The starting design was a 63-residue minibinder that lay with its first two helices against a bacterial rhodanese domain-containing protein.

Target sequence: MGLRDLLMNHGMAEGGLELPDVLNILAKGGVLVDVRTPREYEAGHAPGSRLVSPKELIADPFTAVYGDDPLAEPDPQFVLVCDTGFRSGHLVDRVREKGYTCDFLASGLRAWRAGGEILIPGPPRGR

Starting binder sequence: PHPIPGLDDPELFEHLVRLARRMIAQVGEEVAARDLRAINEMVISPEDADRLVDEVFARARQA

The two are predicted to dock like this:
């Protein structure tokens, strides 16, 4: 995959899921994956979300999300989130190309808060 | 100076300008620039991403 293709074929914010659909996925065992920086995550993130760097996510989504977590879901459904949906929308097709079920939250954490869900501070889950 | 894909490819540059204008309309210029930098940094160096995004947003401000 060339540099031009990655920049031209970015995931569009259009096509993300609305908050109710995301909440349904999470209730059924889906994993909310935060693709922001550690600093952004520590300042406020969705409870239970897992911080993952975009580069690691692109390379190997399962390992990036779970590492060696003994509670890892064997057939995960990922939902990507950032503040606005733009970063996560760019990444979603890259995760799908690796064979995973993956969506993203339209409008990101802005929609999360607008829908009445809370953000909590704190460091990412270690491993 | 080495080539930066978006600066040396007019079709790609115009695509990024159109994207930037949409992002600005939805989230404002500062947030849009931060997000576009983060997206480009997935693919090119931080230094190249800064230059590309600066040029894209300079064009996006033009009527």
């Amino acid at each position: 995959m060339g540099l031009r293709d990655l920049l031209m074929n970015h995931g569009m914010a259009e096509g993300g899921l609305e908050l109710p659909d995301v909440l349904n996925i999470l209730a059924k065992g889906g994993v909310l994956v935060d693709v922001r920086t550690p600093r952004e995550y520590e300042a406020g993130h969705a409870p239970g979300s897992r911080l993952v760097s975009p580069k690691e996510l692109i390379a190997d989504p399962f390992t990036a999300v779970y590492g060696d977590d003994p509670l890892a879901e064997p057939d995960p459904q990922f939902v990507l989130v950032c503040d606005t949906g733009f970063r996560s929308g760019h990444l979603v097709d890259r995760v799908r190309e690796k064979g995973y079920t993956c969506d993203f939250l339209a409008s990101g954490l802005r929609a999360w808060r607008a829908g009445g869900e809370i953000l909590i501070p704190g460091p990412p889950r270690g491993r | 100076p080495h080539p930066i894909p978006g600066l040396d490819d007019p079709e790609l540059f115009e695509h990024l300008v159109r994207l930037a204008r949409r992002m600005i309309a939805q989230v404002g210029e500062e947030v849009a620039a931060r997000d576009l930098r983060a997206i480009n940094e997935m693919v090119i160096s931080p230094e190249d991403a800064d230059r590309l995004v600066d040029e894209v947003f300079a064009r996006a401000r033009q009527a």

All structures and outcomes described here were computed, and none was measured.

The binder covered two neighboring patches. At the target's N-terminal helix, binder residues Pro5, Leu12, His15, Asn40, Val43 and Ile44 gathered around a hydrophobic surface formed by Leu3, Leu6, Leu7 and Met8, while binder Asp9 and Glu11 formed salt bridges with target Arg4. At the second patch, binder Met23, Gln26, Val27 and Ile39 surrounded target Phe86. Beside them, binder Asp35 made a hydrogen bond to target Thr84 and a salt bridge with Arg87.

Trial 1 put glutamate in place of Asp50, a residue of the binder's third helix with no lasting contact with the target. Once this substitution was introduced, the binder was predicted to be neither tighter nor weaker. Glu50 also stayed clear of the target, so lengthening the acid presumably had little to act on. The starting design remained the best design so far.

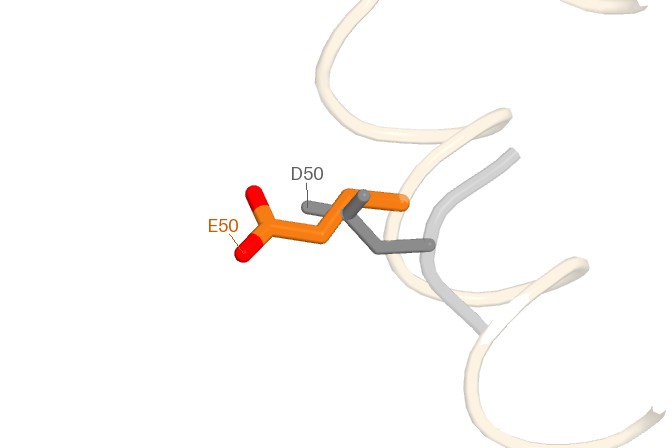
Glutamate (orange) in place of binder Asp50 (gray), with no target residue (blue in these close-ups) near enough to be drawn. Throughout, dashed lines are the polar contacts of just the one model drawn; the description keeps to bonds found in a majority of the models.

Trial 2 combined tyrosine in place of Arg22 in the first helix with lysine in place of Ala38 and phenylalanine in place of Val43 in the second. Arg22 had touched target Met12 and paired with Glu14, Ala38 had rested on Arg87, and Val43 had met Leu3, Leu6 and Leu7. With these substitutions, the modelled binder gripped the target about the same, and they were not kept. Tyr22 lost the salt bridge but added target Phe86, Lys38 stayed against Arg87, and Phe43 additionally reached Ile58. Gains and losses may have cancelled.

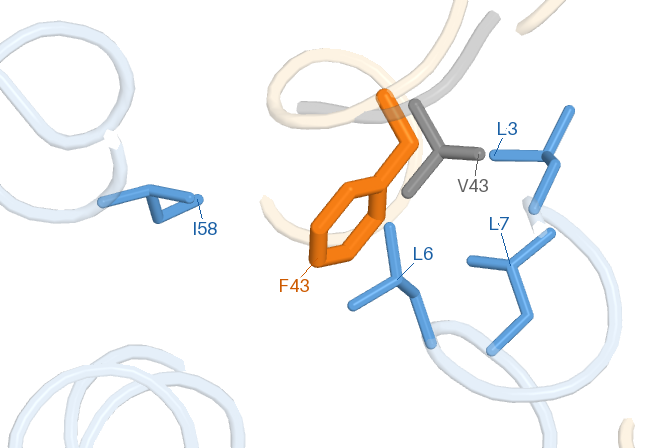
Phenylalanine in place of binder Val43, with target Leu3, Leu6, Leu7 and Ile58.

Trial 3 introduced aspartate in place of Glu11, glutamine in place of Val27 and valine in place of Ile44. In the first helix, Glu11 had paired with target Arg4 and Val27 had touched Thr84, Phe86 and Arg110, while the loop residue Ile44 had leaned on Leu3. Together, the substitutions pushed predicted binding sharply downward. The binder could no longer be placed reliably on the target. A shorter acid and reduced hydrophobic coverage at both patches were plausible causes, but could not be separated.

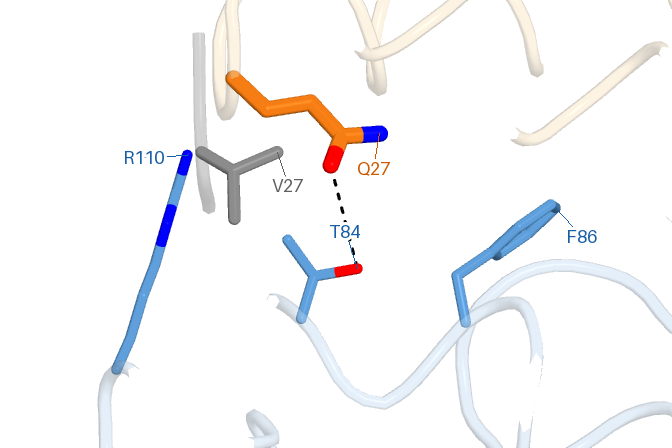
Glutamine in place of binder Val27, with target Thr84, Phe86 and Arg110.

Trial 4 put aspartate in place of Val31, a second-helix residue that only grazed target Thr84 and Arg110. In the best design so far, this seemed inconsequential for predicted binding. Asp31 did form a salt bridge with Arg110, but such a pair at the edge of an interface may only repay the cost of drawing both charges out of water.

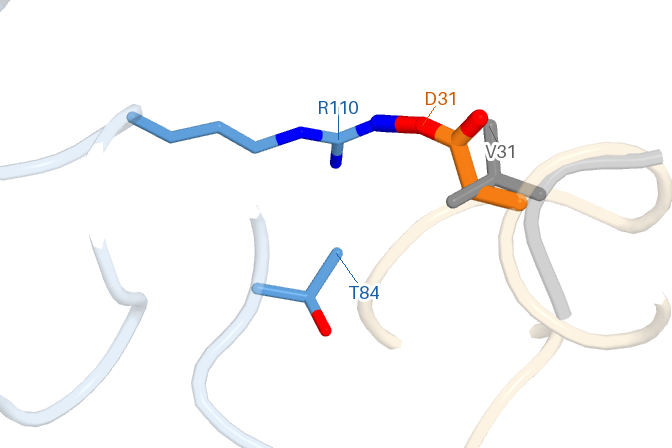
Aspartate in place of binder Val31, with target Thr84 and Arg110.

Trial 5 put glutamine in place of Leu12, which lay in the first helix against target Leu7 and Met8. Once the substitution was made, the binder was expected to grip about as tightly as the best design so far. Gln12 rested against target Arg4 instead, which perhaps offset the lost hydrophobic contacts.

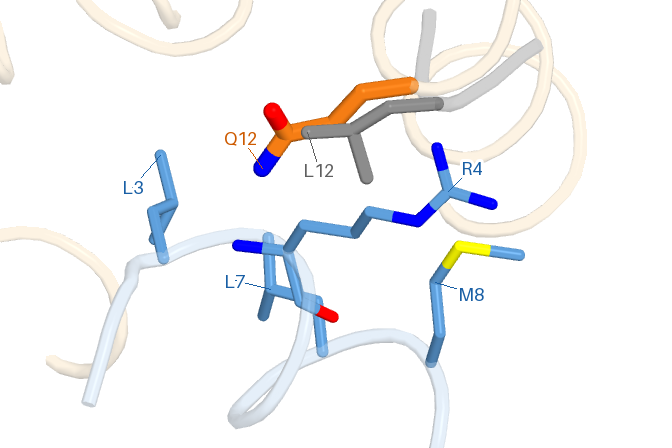
Glutamine in place of binder Leu12, with target Leu3, Arg4, Leu7 and Met8.

Trial 6 put alanine in place of Gln26, a first-helix neighbor of target Phe86. By prediction, this likely made the binder neither tighter nor looser. Ala26 still touched the ring, suggesting that the glutamine amide had contributed little. No substitution had yet been carried forward.

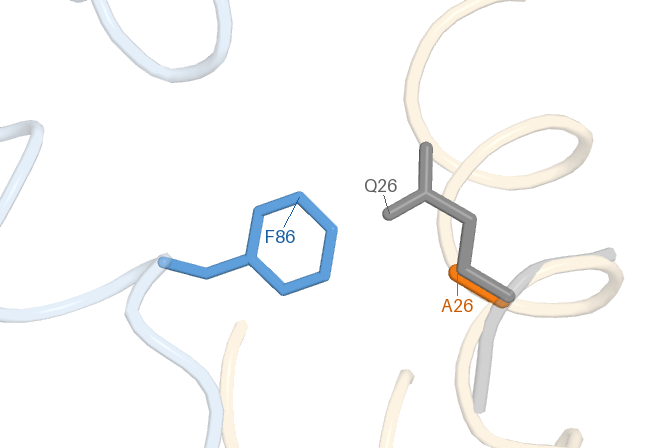
Alanine in place of binder Gln26, with target Phe86.

Trial 7 combined lysine in place of Gln26, phenylalanine in place of Asn40 and glutamate in place of Asp50. Gln26 had touched target Phe86, Asn40 in the second helix had touched Leu7, and Asp50 had lacked a steady partner. Once these were introduced, the binder became a much tighter one in the prediction, and this variant became the best design so far.

Lys26 stayed on Phe86, Glu50 remained free of the target, and Phe40 spanned both Leu3 and Leu7. Binder Leu12 shifted from target Leu7 to Leu3 and Arg4, and binder Asp35 added packing against Arg87. Exchanging a polar amide for an aromatic ring beside two leucines was a chemically attractive explanation, especially as Glu50 alone had made no evident difference. Neither Phe40 nor Lys26 was introduced alone, however, so the gain belonged to the combination.

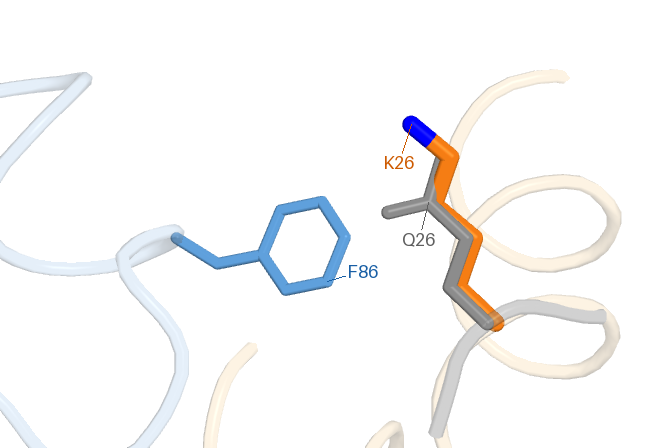
Lysine in place of binder Gln26, with target Phe86.

Trial 8 put tyrosine in place of the new Phe40, which lay on target Leu3 and Leu7. With tyrosine, the modelled binder gripped the target worse, so phenylalanine stayed. Tyr40 touched the same leucines, and the contacts alone did not explain the loss. Its hydroxyl may have been costly to hold in nonpolar surroundings.

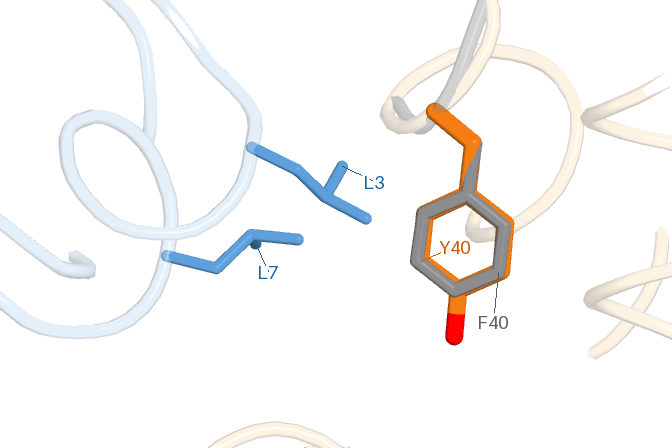
Tyrosine in place of binder Phe40, with target Leu3 and Leu7.

Trial 9 introduced arginine in place of Asp9, phenylalanine in place of Leu12 and arginine in place of Met23. Asp9, in the loop before the first helix, had paired with target Arg4. Within that helix, Leu12 had touched Leu3, Arg4 and Met8, and Met23 had touched Phe86. The set drove predicted binding steeply downward, and no dependable bound arrangement emerged. Arg9 might have repelled target Arg4, Phe12 might have crowded its neighbors, or Arg23 might have brought unwelcome charge to the packing around Phe86.

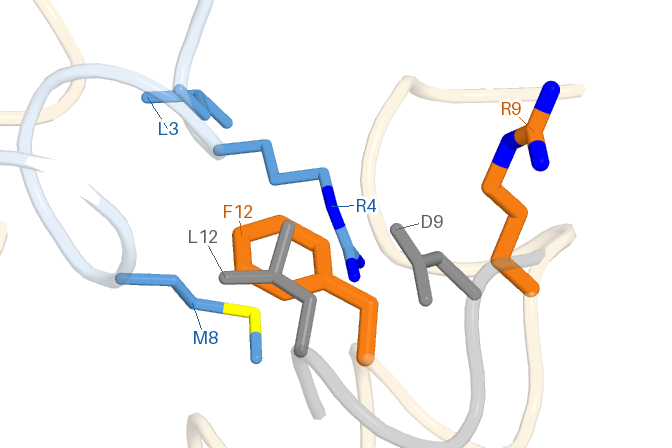
Phenylalanine in place of binder Leu12 and arginine in place of Asp9, with target Leu3, Arg4 and Met8.

Trial 10 put glutamate in place of Asp35, the second-helix residue that hydrogen-bonded to target Thr84, lay against Phe86 and Arg87, and formed a salt bridge with the latter. Placed in the best design so far, it appeared unfavorable to predicted binding. Glu35 kept both polar links, but its packing moved to Thr84 and its charge came close to target Asp83. The extra methylene probably carried the carboxylate too near another acid.

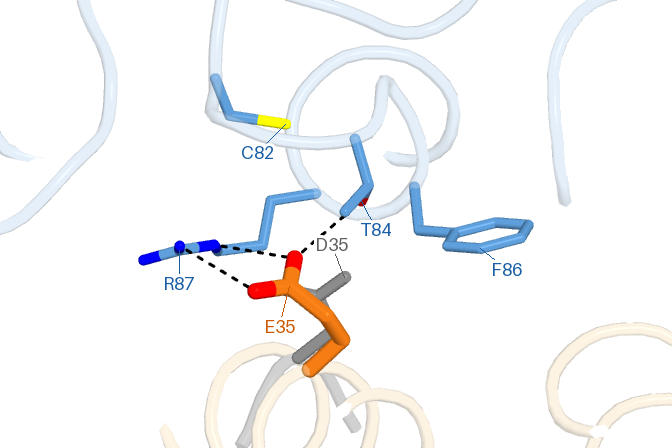
Glutamate in place of binder Asp35, with target Cys82, Thr84, Phe86 and Arg87.

Trial 11 put valine in place of Met23, which rested on target Phe86. Once this was made, the binder was expected to grip far more loosely than the best design so far. Val23 still touched Phe86, but binder Lys26 and Val27 left that ring as Leu19 and Leu36 arrived, and binder Val43 lost target Leu6. The short, branched side chain, also less suited to a helix, apparently changed how the binder seated itself.

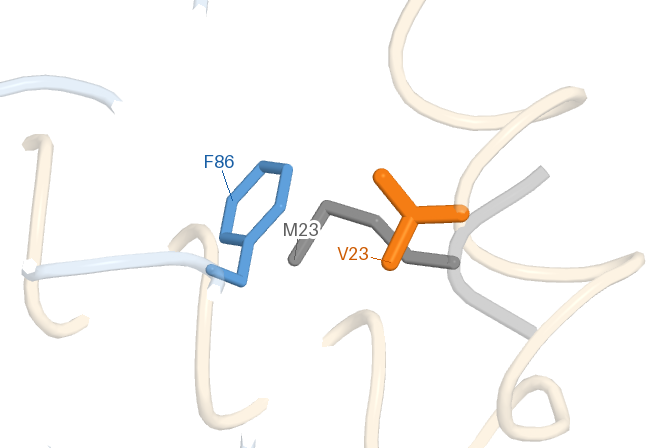
Valine in place of binder Met23, with target Phe86.

Trial 12 altered the second helix with isoleucine in place of Val31, glutamate in place of Asp35 and glutamate in place of Val43. Val31 had brushed target Thr84 and Arg110, Asp35 had engaged Thr84, Phe86 and Arg87, and Val43 had covered Met1, Gly2, Leu3 and Leu6. By prediction, these likely made a much looser binder. Ile31 remained peripheral, and Glu35 again approached target Asp83. Glu43 gained a hydrogen bond to His90 and a salt bridge with Arg94 but left Met1 and Leu6, while binder Leu12 and His15 lost target Met8. The new polar links seemed not to compensate for the disturbed packing and the nearby like charge.

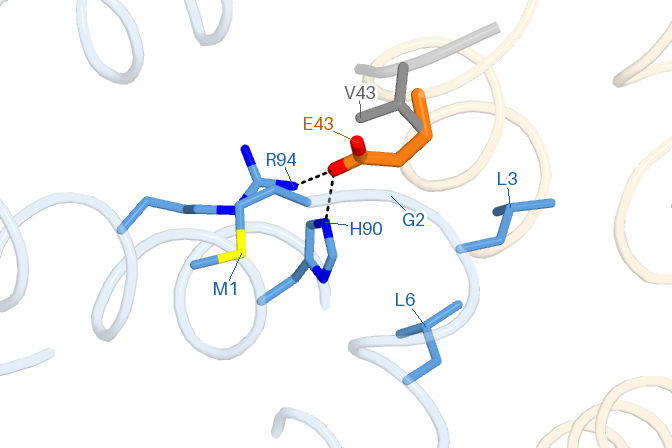
Glutamate in place of binder Val43, with target Met1, Gly2, Leu3, Leu6, His90 and Arg94.

Trial 13 put lysine in place of Ile44, which leaned on target Leu3 from the loop after the second helix. Once lysine was introduced, the binder became a much weaker one in the prediction. Lys44 still touched Leu3, but binder Val43 lost Leu6 and Asp35 lost its packing against Phe86 and Arg87, although binder Arg22 and Arg34 gained contacts with Met12 and Asp83, respectively. A charge beside the hydrophobic patch may have unsettled the wider interface.

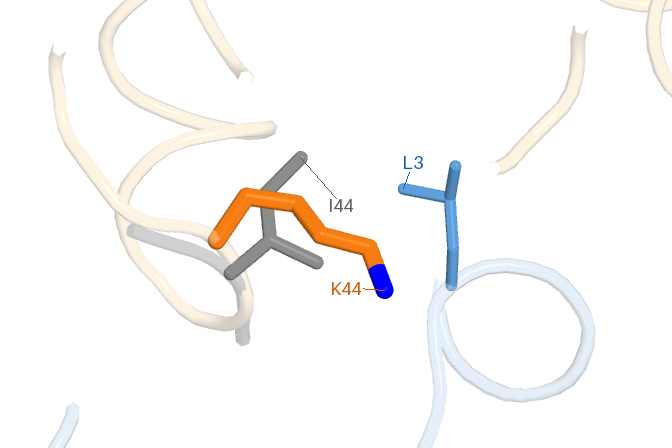
Lysine in place of binder Ile44, with target Leu3.

Trial 14 introduced tryptophan in place of Leu12, arginine in place of His15 and tryptophan in place of Ile39. Leu12 had touched target Leu3, Arg4 and Met8, and its helical neighbor His15 had touched Met8 and hydrogen-bonded to the Leu7 backbone. From the second helix, Ile39 had bridged the patches through Leu7, Phe86, Arg87 and His90. With these substitutions, the modelled binder gripped far worse. Trp12 traded Met8 for Leu7, Arg15 merely skimmed Leu7, and Trp39 traded Phe86 for Leu6. Binder Glu11 also lost its salt bridge with target Arg4. The combined bulk probably exceeded the available room.

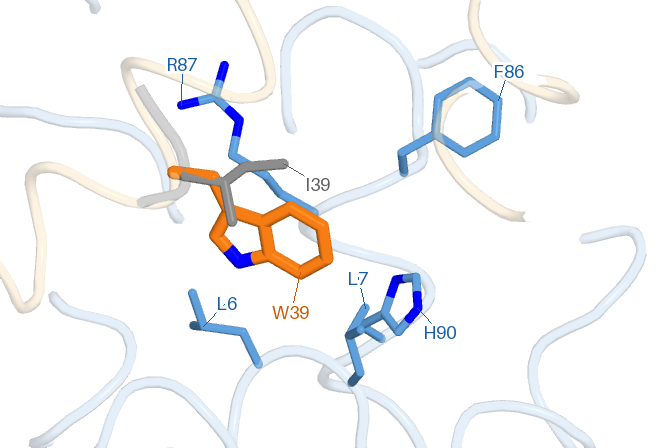
Tryptophan in place of binder Ile39, with target Leu6, Leu7, Phe86, Arg87 and His90, and the old binder laid onto the new pose.

Trial 15 put phenylalanine in place of Met42, which reached from the second helix to target Leu6, Pro54, Arg87 and Leu91. This pushed predicted binding upward, and the variant became the best design so far. Phe42 had the same partners, so the gain probably arose from a broader, more rigid side chain filling that largely nonpolar pocket better.

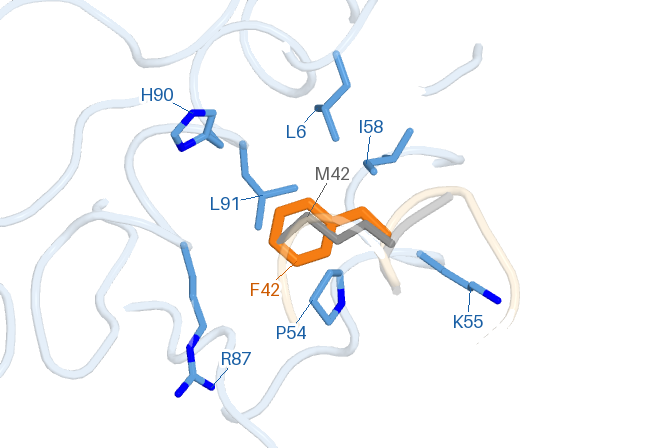
Phenylalanine in place of binder Met42, with target residues including Leu6, Pro54, Arg87 and Leu91.

Trial 16 put glutamine in place of Ala33, a second-helix residue without a regular partner on the target. In the best design so far, this seemed to matter little to predicted binding, and alanine was retained. Gln33 found no partner either, presumably because the position lay outside the interface.

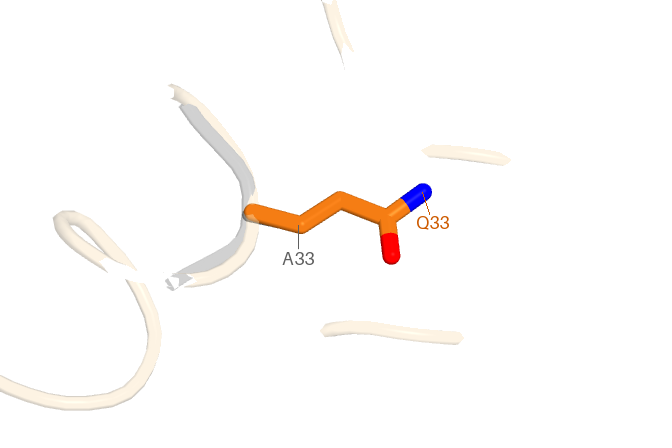
Glutamine in place of binder Ala33, with no target residue near enough to be drawn.

Trial 17 combined lysine in place of Asp35, methionine in place of Ala38 and lysine in place of Ile44. Asp35 had engaged target Thr84, Phe86 and Arg87, Ala38 had touched Arg87, and Ile44 had touched Leu3. Once these were made, the binder was expected to grip far more loosely than the best design so far. Its position on the target was too uncertain to assign contacts. Lys44 had already been damaging alone, and reversing the charge opposite Arg87 plausibly added to the harm. The effect of Met38 remained unknown.

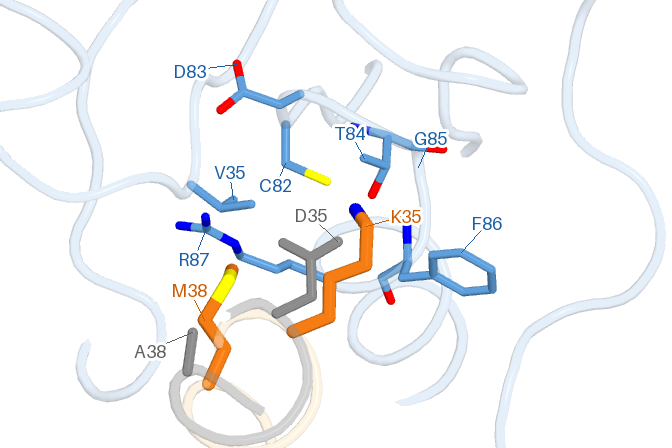
Lysine in place of binder Asp35 and methionine in place of Ala38, laid onto the earlier design's pose, with target residues including Asp83, Thr84, Phe86 and Arg87.

The best design overall came from trial 15 and carried Lys26, Phe40, Phe42 and Glu50. It was predicted to bind far better than the starting design, with a confidently modelled interface.

Final binder sequence: PHPIPGLDDPELFEHLVRLARRMIAKVGEEVAARDLRAIFEFVISPEDAERLVDEVFARARQA

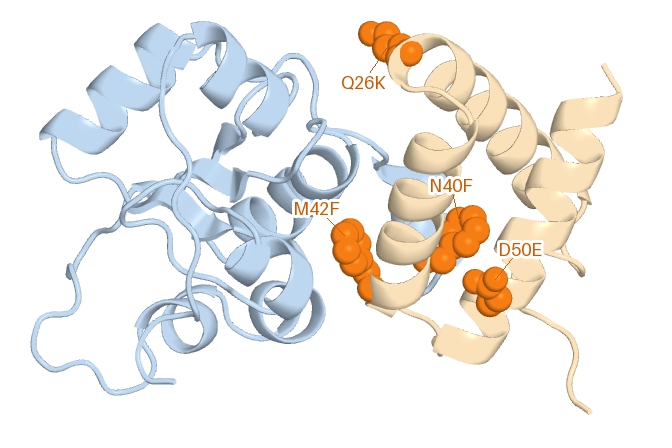
The whole final complex, with the target pale blue, the binder pale orange and the side chains that differ from the start as orange spheres.

For this target, the predictions favored well-fitted hydrophobic side chains across both patches. On the binder, that meant phenylalanine at position 40 over target Leu3 and Leu7, phenylalanine at 42 among Leu6, Pro54 and Leu91, and nonpolar residues at 43 and 44 beside Leu3. Methionine was preferred to valine at 23 against target Phe86. Binder Val27 and Ile39 completed that cluster, although they were changed only in combinations. Among polar contacts, the predictions favored the short acid Asp35 facing target Thr84 and Arg87, and the best design kept acids at 9 and 11 opposite Arg4 and histidine at 15 by the Leu7 backbone.

They disfavored a hydroxyl on the ring at 40, a longer acid at 35 and lysine at 44, as well as combinations that placed charge at 23 or 43 or tryptophans at 12 and 39. Binder positions 26, 31, 33 and 50 tolerated the single substitutions tried, as did 12 with glutamine. An added salt bridge was not enough to improve predicted binding, whereas a change of side-chain shape within an existing hydrophobic contact could be.